User: What surface of the target does this nanobody cover? The target is an antibiotic acetyltransferase from Bacillota, possibly just one domain of it.
Target sequence: MKWRKINKHNDTFYVNITDFNCVSVGKGTYGPIDVLINVDKYKLNIGNYCSIADDVRFILSSDHPLHRISTYPFNEKIFGELGTSAVSKGDIIVHDDVWIGTRSIILSGVEIGQGAVIAAGSIVTKDVPPYAIVAGIPAKIVKYRFSEDLIKELLKIDFSKIDDDLIKENKVLFNENIESVIQIKKIQNRWEWTAK
Starting nanobody: QVQLVETGGGLVQPGGSLRLSCTASGFRGRFRLMTWYRQAPGKQRELVAVIPAGLPITNYTDSVRGRFTISRDNTKNMVYLQMNSLKPEDTAVYYCNVRGSDSWGQGTQVTVSS

Here is the predicted structure of the unmutated complex.
């Protein structure tokens, strides 16, 4: 099955995906999708209009158990059993409008909220709140993109209701820096109105 | 599949109060934005209130700010809308929803009439 056939709504390409059914990617998202999967139980969901830089890796299922005598995969290496020692903290969920910088690693079970930014070279081990900027190893919140009042309004924006034509028709609104709630309300009303 | 069940509507006099409840299930993600919408007869469905799961941040449409309070109980997968100082213009069917869902519940009717 070709990745591009099922992903015509975005500009992603796969680098390392063993099961395309475990990965979904939303509208307008671009970049390489590199996923480490040892067991196909878990899923990677990436939302709309995300920016995925080069060398980003999503680790769904490659942890080893920490509370046994050893972390060595005896089942696979000695006992002749396949796929039984790998563990995962769960699905990875990347919401809309997320920017993931180059060479970042996203661990299993992590959820990244709408509008968040993952700085280049970060290892994300915990959830990232909406509109937070995180950096480092392990990644920590450095700041938020906007004040709380602006984030409240930005969270009303539903990127699944937006398409490229709407964006092209509203170039000024999409290119201006956001400094007030009024700007965001103009965008919200236009999108909801047009999407009907 | 996402399933949404709204309860708590009813008939109330102007200035009265109601508390709406919503059970939402069948979705993935701790940061799914939960919302209340309303639709008055002959009008478009409008946003009332939003609450994200991972932030202590709520927001409201201007016409209800200061009168309505959205809250969430993550342990019960419940979302609430406390409606105080109700006005006739608040008369509508109220719906909850989860961001990214195309499914809707039946809603719960709120009627504010003297």
């Amino acid at each position: 099955m070709k990745w591009r056939k099922i992903n015509k709504h975005n500009d992603t390409f796969y680098v390392n995906i063993t099961d395309f059914n475990c990965v979904s990617v939303g509208k307008g998202t671009y970049g390489p999708i590199d996923v480490l999967i040892n067991v196909d139980k878990y899923k990677l969901n990436i939302g709309n209009y995300c920016s995925i830089a080069d060398d980003v890796r999503f680790i769904l299922s490659s942890d080893h158990p920490l509370h046994r005598i050893s972390t060595y995969p005896f089942n696979e290496k000695i006992f002749g059993e396949l796929g039984t020692s790998a563990v995962s903290k769960g699905d990875i969920i990347v919401h809309d409008d997320v920017w993931i910088g180059t060479r970042s690693i996203i661990l299993s079970g992590v959820e990244i909220g709408q509008g968040a930014v993952i700085a280049a070279g970060s290892i994300v081990t915990k959830d990232v709140p909406p509109y937070a900027i995180v950096a480092g190893i392990p990644a920590k919140i450095v700041k938020y993109r906007f004040s709380e009042d602006l984030i409240k309004e930005l969270l009303k924006i539903d990127f699944s209701k937006i398409d490229d034509d709407l964006i092209k028709e509203n170039k000024v609104l999409f290119n201006e820096n956001i400094e007030s709630v009024i700007q965001i309300k103009k965008i919200q009303n236009r999108w909801e109105w047009t999407a009907k | 599949q996402v399933q949404l069940v709204e309860t708590g509507g009813g008939l109330v006099q102007p200035g009265g109060s109601l508390r709406l409840s919503c059970t939402a299930s069948g979705f993935r993600g701790r940061f799914r934005l939960m919302t209340w919408y309303r639709q008055a007869p002959g009008k478009q469905r409008e946003l009332v209130a939003v609450i994200p799961a991972g932030l202590p941040i709520t927001n409201y449409t201007d016409s209800v700010r200061g009168r309505f309070t959205i809250s969430r109980d993550n342990t019960k997968n419940m979302v609430y809308l406390q409606m105080n100082s109700l006005k006739p213009e608040d008369t509508a069917v109220y719906y909850c929803n989860v961001r990214g869902s195309d499914s809707w519940g039946q809603g719960t009717q709120v009627t504010v009439s003297s």

Advisor: The surface in question is a patch of loops and helices, mostly in the C-terminal half of the chain, though the starting nanobody has no reliable placement on it. All structures and changes in binding here are computed, with no measurement to confirm them. Numbering runs sequentially along each chain rather than following an antibody scheme. Each mutant is compared with the parent, the best design so far.

User: What does Arg30Ile do in the nanobody's CDR1?

Advisor: With the parent unplaced, Arg30 has no known partners. The mutant is predicted to bind worse and is dropped. It has no dependable pose either, so contacts cannot explain the result.

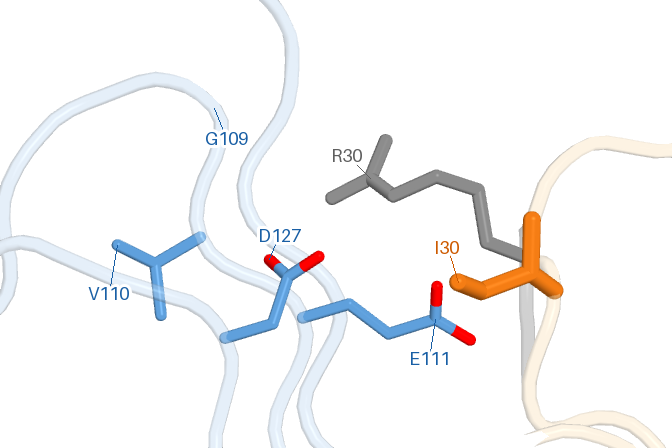
Arg30Ile near target Gly109, Val110, Glu111 and Asp127, with the old side chain gray, the new one orange and target residues blue. These views use one predicted model apiece and draw its polar contacts as dashes; the text counts only contacts that most of the models share.

User: And Gly29Leu, next door?

Advisor: Gly29 likewise has no contacts to go by. This mutant scores below the parent and remains unplaced. The loop may need glycine's flexibility, but that is a guess.

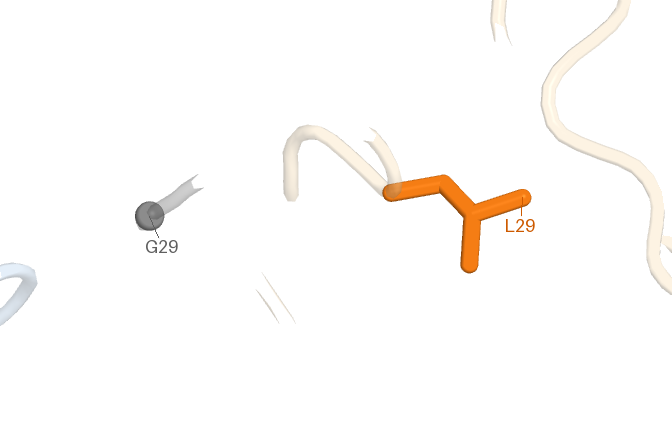
Gly29Leu, with the old binder laid onto the new pose and no target residue close enough to draw.

User: What about adding a hydroxyl with Phe31Tyr?

Advisor: What Phe31 touches in CDR1 is unknown at this stage. Predicted affinity decreases, and the pose is still too uncertain to say why.

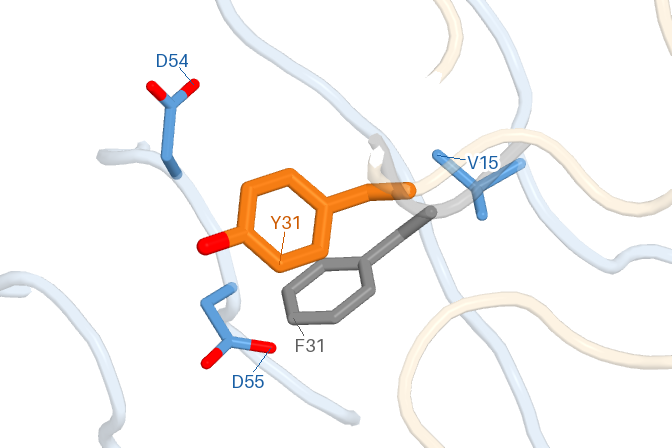
Phe31Tyr, with the old binder laid onto the new pose, near target Val15, Asp54 and Asp55.

User: How does Leu33Arg fare?

Advisor: Leu33, also in CDR1, has no established contacts. The mutant is expected to be a weaker binder, so the starting design stays the parent. Again, no settled interface offers a reason.

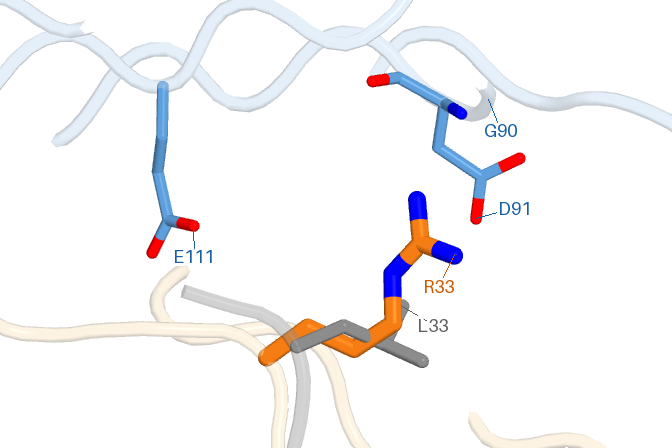
Leu33Arg, with the old binder laid onto the new pose, near target Gly90, Asp91 and Glu111.

User: In CDR2, what does Ile57Leu do?

Advisor: Ile57 has no assignable partners. The mutant is predicted to bind far better and becomes the parent. The nanobody now takes a definite position, with Leu57 against the target's helical Glu148, Lys152 and Leu155. Leucine branches one carbon farther from the backbone than isoleucine, which may let it fit against Leu155 and the nonpolar stems of the charged residues.

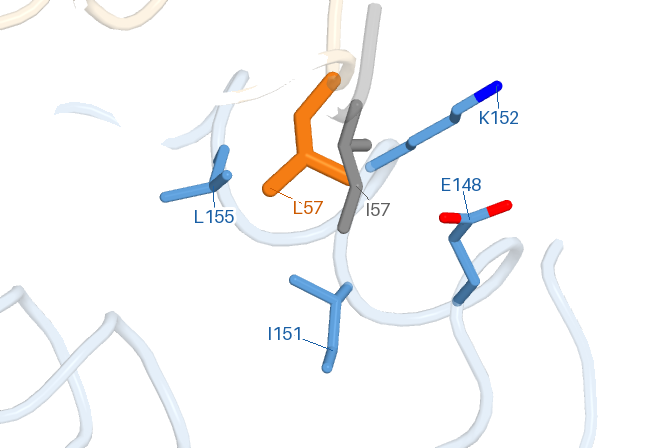
Ile57Leu beside target Glu148, Ile151, Lys152 and Leu155.

User: And Leu57Val at the same position?

Advisor: Leu57 rests against target Glu148, Lys152 and Leu155. With valine, the design scores far below the parent and loses its defined pose, so leucine stays. Valine and isoleucine both branch right beside the backbone, suggesting that shape matters here as well as hydrophobicity.

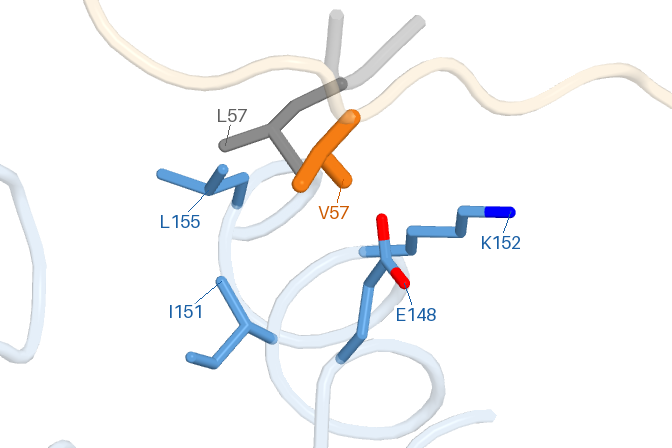
Leu57Val beside target Glu148, Ile151, Lys152 and Leu155.

User: Back in CDR1, what happens with Arg32Tyr?

Advisor: Arg32 lies against the target's His95. Predicted affinity decreases, and the substitution is discarded. Tyr32 only grazes target His95 and Glu111, perhaps because a rigid ring adapts poorly where a flexible chain can settle.

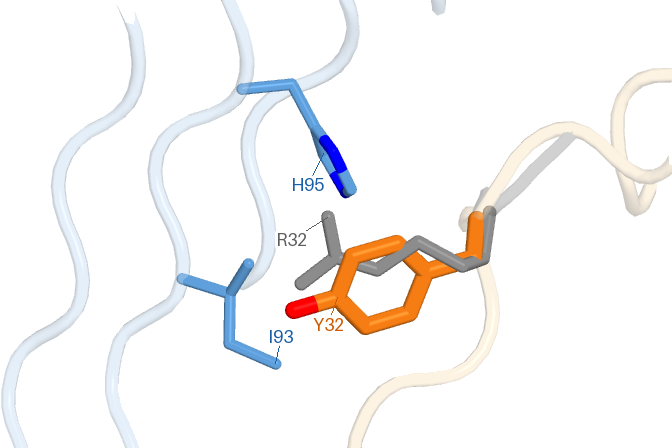
Arg32Tyr near target Ile93 and His95.

User: What about Arg30Tyr?

Advisor: In this parent, Arg30 forms salt bridges with target Glu111 and Asp127 and hydrogen-bonds to the backbone of target Gly109. It also leans on Glu111 and hydrogen-bonds to it through its own backbone. The mutant is expected to be a far weaker binder, and arginine stays. No trustworthy pose remains. These acidic loops probably need a positive charge, which neither tyrosine nor the earlier isoleucine supplies.

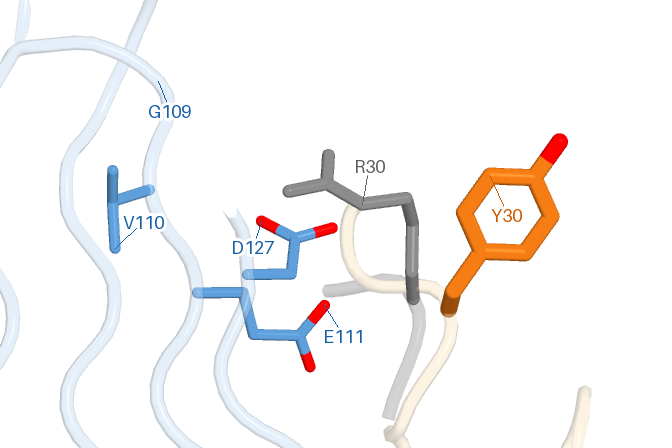
Arg30Tyr near target Gly109, Val110, Glu111 and Asp127.

User: How does Pro52Val in CDR2 compare?

Advisor: Pro52 makes no lasting contact with the target. The mutant scores above the parent and replaces it. Val52 meets target Leu155, and the nanobody's Phe31 gains contact with target Gly113 and Pro130, while Leu57 leaves target Glu148. Extra nonpolar contact around Leu155, along with this reseating, plausibly accounts for the gain.

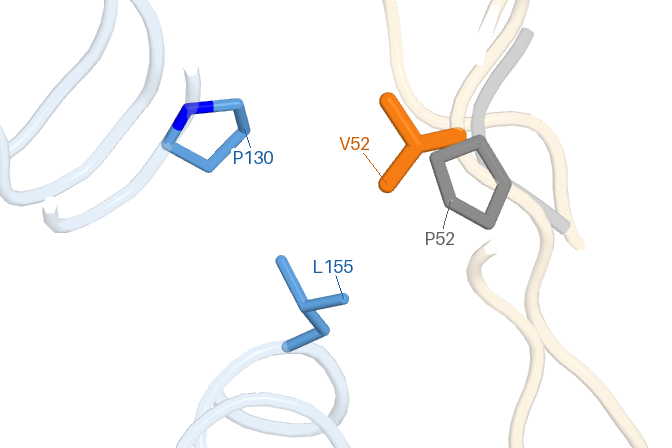
Pro52Val near target Pro130 and Leu155.

User: What does Gly29Arg do?

Advisor: Gly29 just brushes target Ile93 and Glu111. The mutant is predicted to bind far worse and is rejected. Arg29 finds no stable partner, although Leu57 regains target Glu148. Since leucine also fared worse here, glycine may permit a backbone shape that positions the neighboring Arg30.

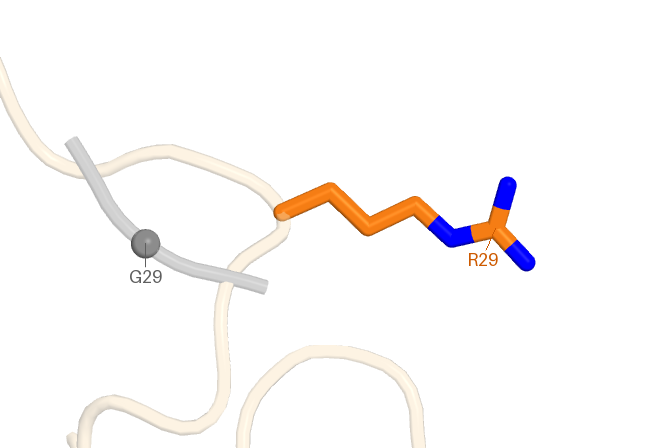
Gly29Arg, with the old binder laid onto the new pose and no target residue close enough to draw.

User: And Leu33Ile?

Advisor: Leu33 sits against target Leu155. Predicted affinity increases, making this mutant the parent. Yet Ile33 only skims target Gln114 and Leu155, so contacts do not explain the gain. Isoleucine might support the nanobody's own structure better while keeping the spot nonpolar, as arginine would not.

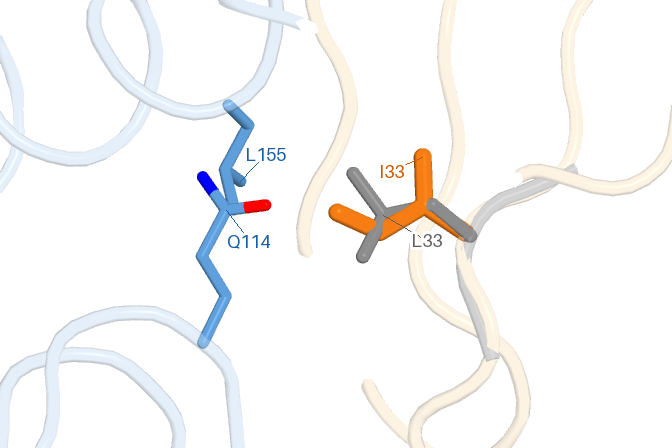
Leu33Ile near target Gln114 and Leu155.

User: In CDR3, what comes of Arg99Thr?

Advisor: Arg99 lies against target Asp158 and forms a salt bridge with it. It also hydrogen-bonds to target Gln114 and the backbone of Leu155 and Ile157. The mutant is expected to be a weaker binder, so Arg99 is kept. Thr99 still touches Asp158, and Ile33 settles onto Leu155, but the polar network is gone. Threonine presumably lacks the reach and charge to maintain it.

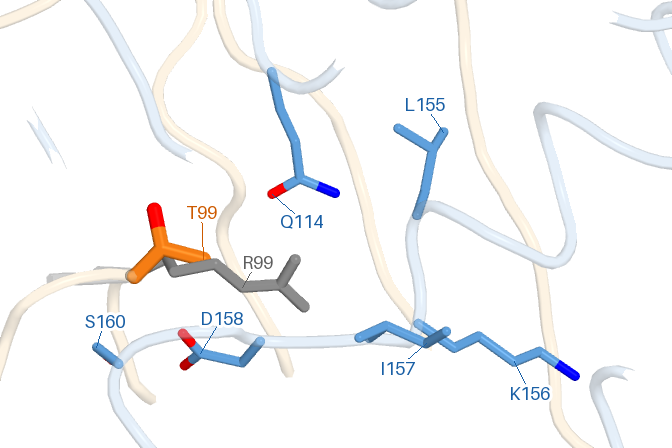
Arg99Thr near target Gln114, Leu155, Ile157 and Asp158.

User: What about Arg32Leu?

Advisor: Arg32 still lies against target His95. The mutant scores about level with the parent, which is retained. Leu32 makes only glancing contact with target His95 and Glu111, while Ile33 gains target Gln114 and Phe31 loses target Gly113. Charge seems dispensable here. Tyrosine's contacts were similarly light, so its poorer result may reflect the ring's bulk or stiffness.

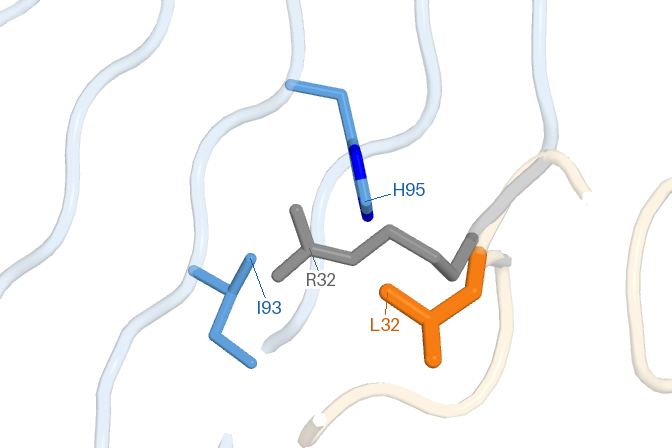
Arg32Leu near target Ile93 and His95.

User: What does Asn59Lys do in CDR2?

Advisor: Asn59 nestles against target Lys152 and Lys156, hydrogen-bonding to the Lys152 backbone and to Glu153. Predicted affinity decreases sharply, and asparagine stays. The mutant cannot be placed with confidence. A likely cause is that lysine gives up the compact amide's hydrogen bonds and brings positive charge between the target's lysines.

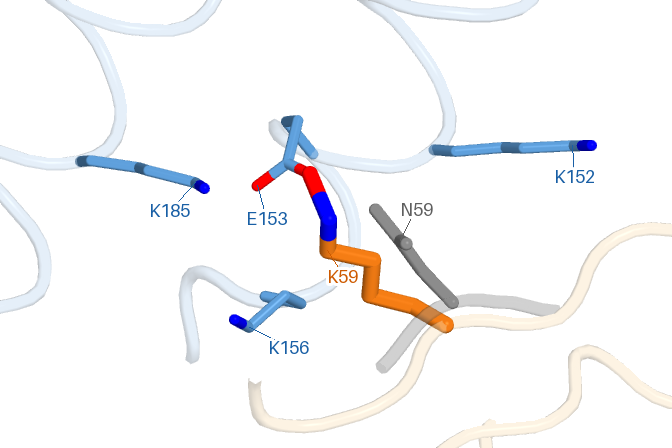
Asn59Lys near target Lys152, Glu153, Lys156 and Lys185.

User: And Val52Gly?

Advisor: Val52 is in contact with target Leu155. The mutant is predicted to bind far worse and is set aside. Gly52 hardly reaches Leu155. The nanobody's Ile33 and Val50 close in on that residue, but Leu55 loses target Pro130 and Leu57 loses target Lys152. Valine probably both fills the space and holds CDR2 in a useful shape, which neither glycine nor proline does as well.

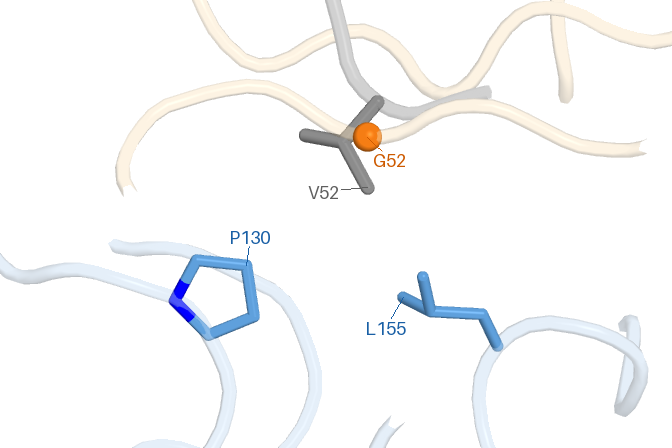
Val52Gly near target Pro130 and Leu155.

User: Which design comes out best overall?

Advisor: The one carrying Leu33Ile + Pro52Val + Ile57Leu. It is predicted to bind far better than the start, and its modelled interface is confident.
Final nanobody: QVQLVETGGGLVQPGGSLRLSCTASGFRGRFRIMTWYRQAPGKQRELVAVIVAGLPLTNYTDSVRGRFTISRDNTKNMVYLQMNSLKPEDTAVYYCNVRGSDSWGQGTQVTVSS

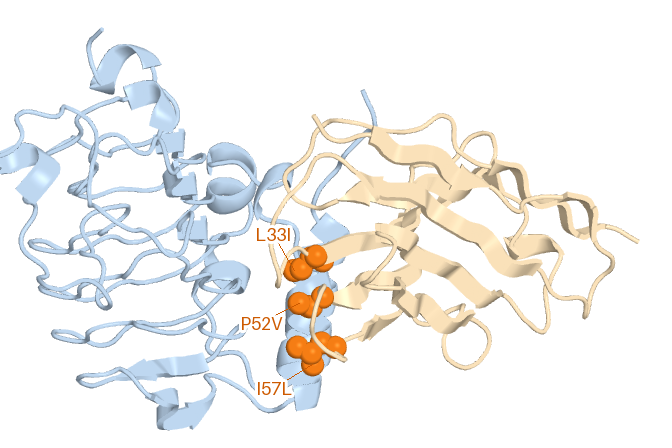
The whole final complex, with the target pale blue, the binder pale orange and side chains that differ from the start as orange spheres.

User: So what does this target want from a binder?

Advisor: The predictions favor medium-sized nonpolar side chains around target Leu155, with leucine at nanobody position 57, valine at 52 and isoleucine at 33. They also favor arginine at 30 for target Glu111 and Asp127, arginine at 99 for Asp158 and the nearby backbone, and asparagine at 59 for Lys152 and Glu153. Glycine is preferred at 29. Phe31 spreads across target Glu111, Gly113 and Asp127 through Pro130, though it was substituted only before a pose emerged. Position 32 accepts arginine or leucine.

Other modelled contacts are untested. These include the nanobody's Arg28 with target Asp91, Leu55 with Pro130, and the framework's Tyr37 with Trp193, Leu47 with Lys156 and Asp62 with Lys185. Framework Arg65 sits near the like charges of target Lys156 and Lys185, with unknown effect.

The predictions argue against removing the arginine at 30 or 99, branching beside the backbone at 57, glycine or proline at 52, bulk at 29, tyrosine at 32, and lysine at 59 among the target's own lysines.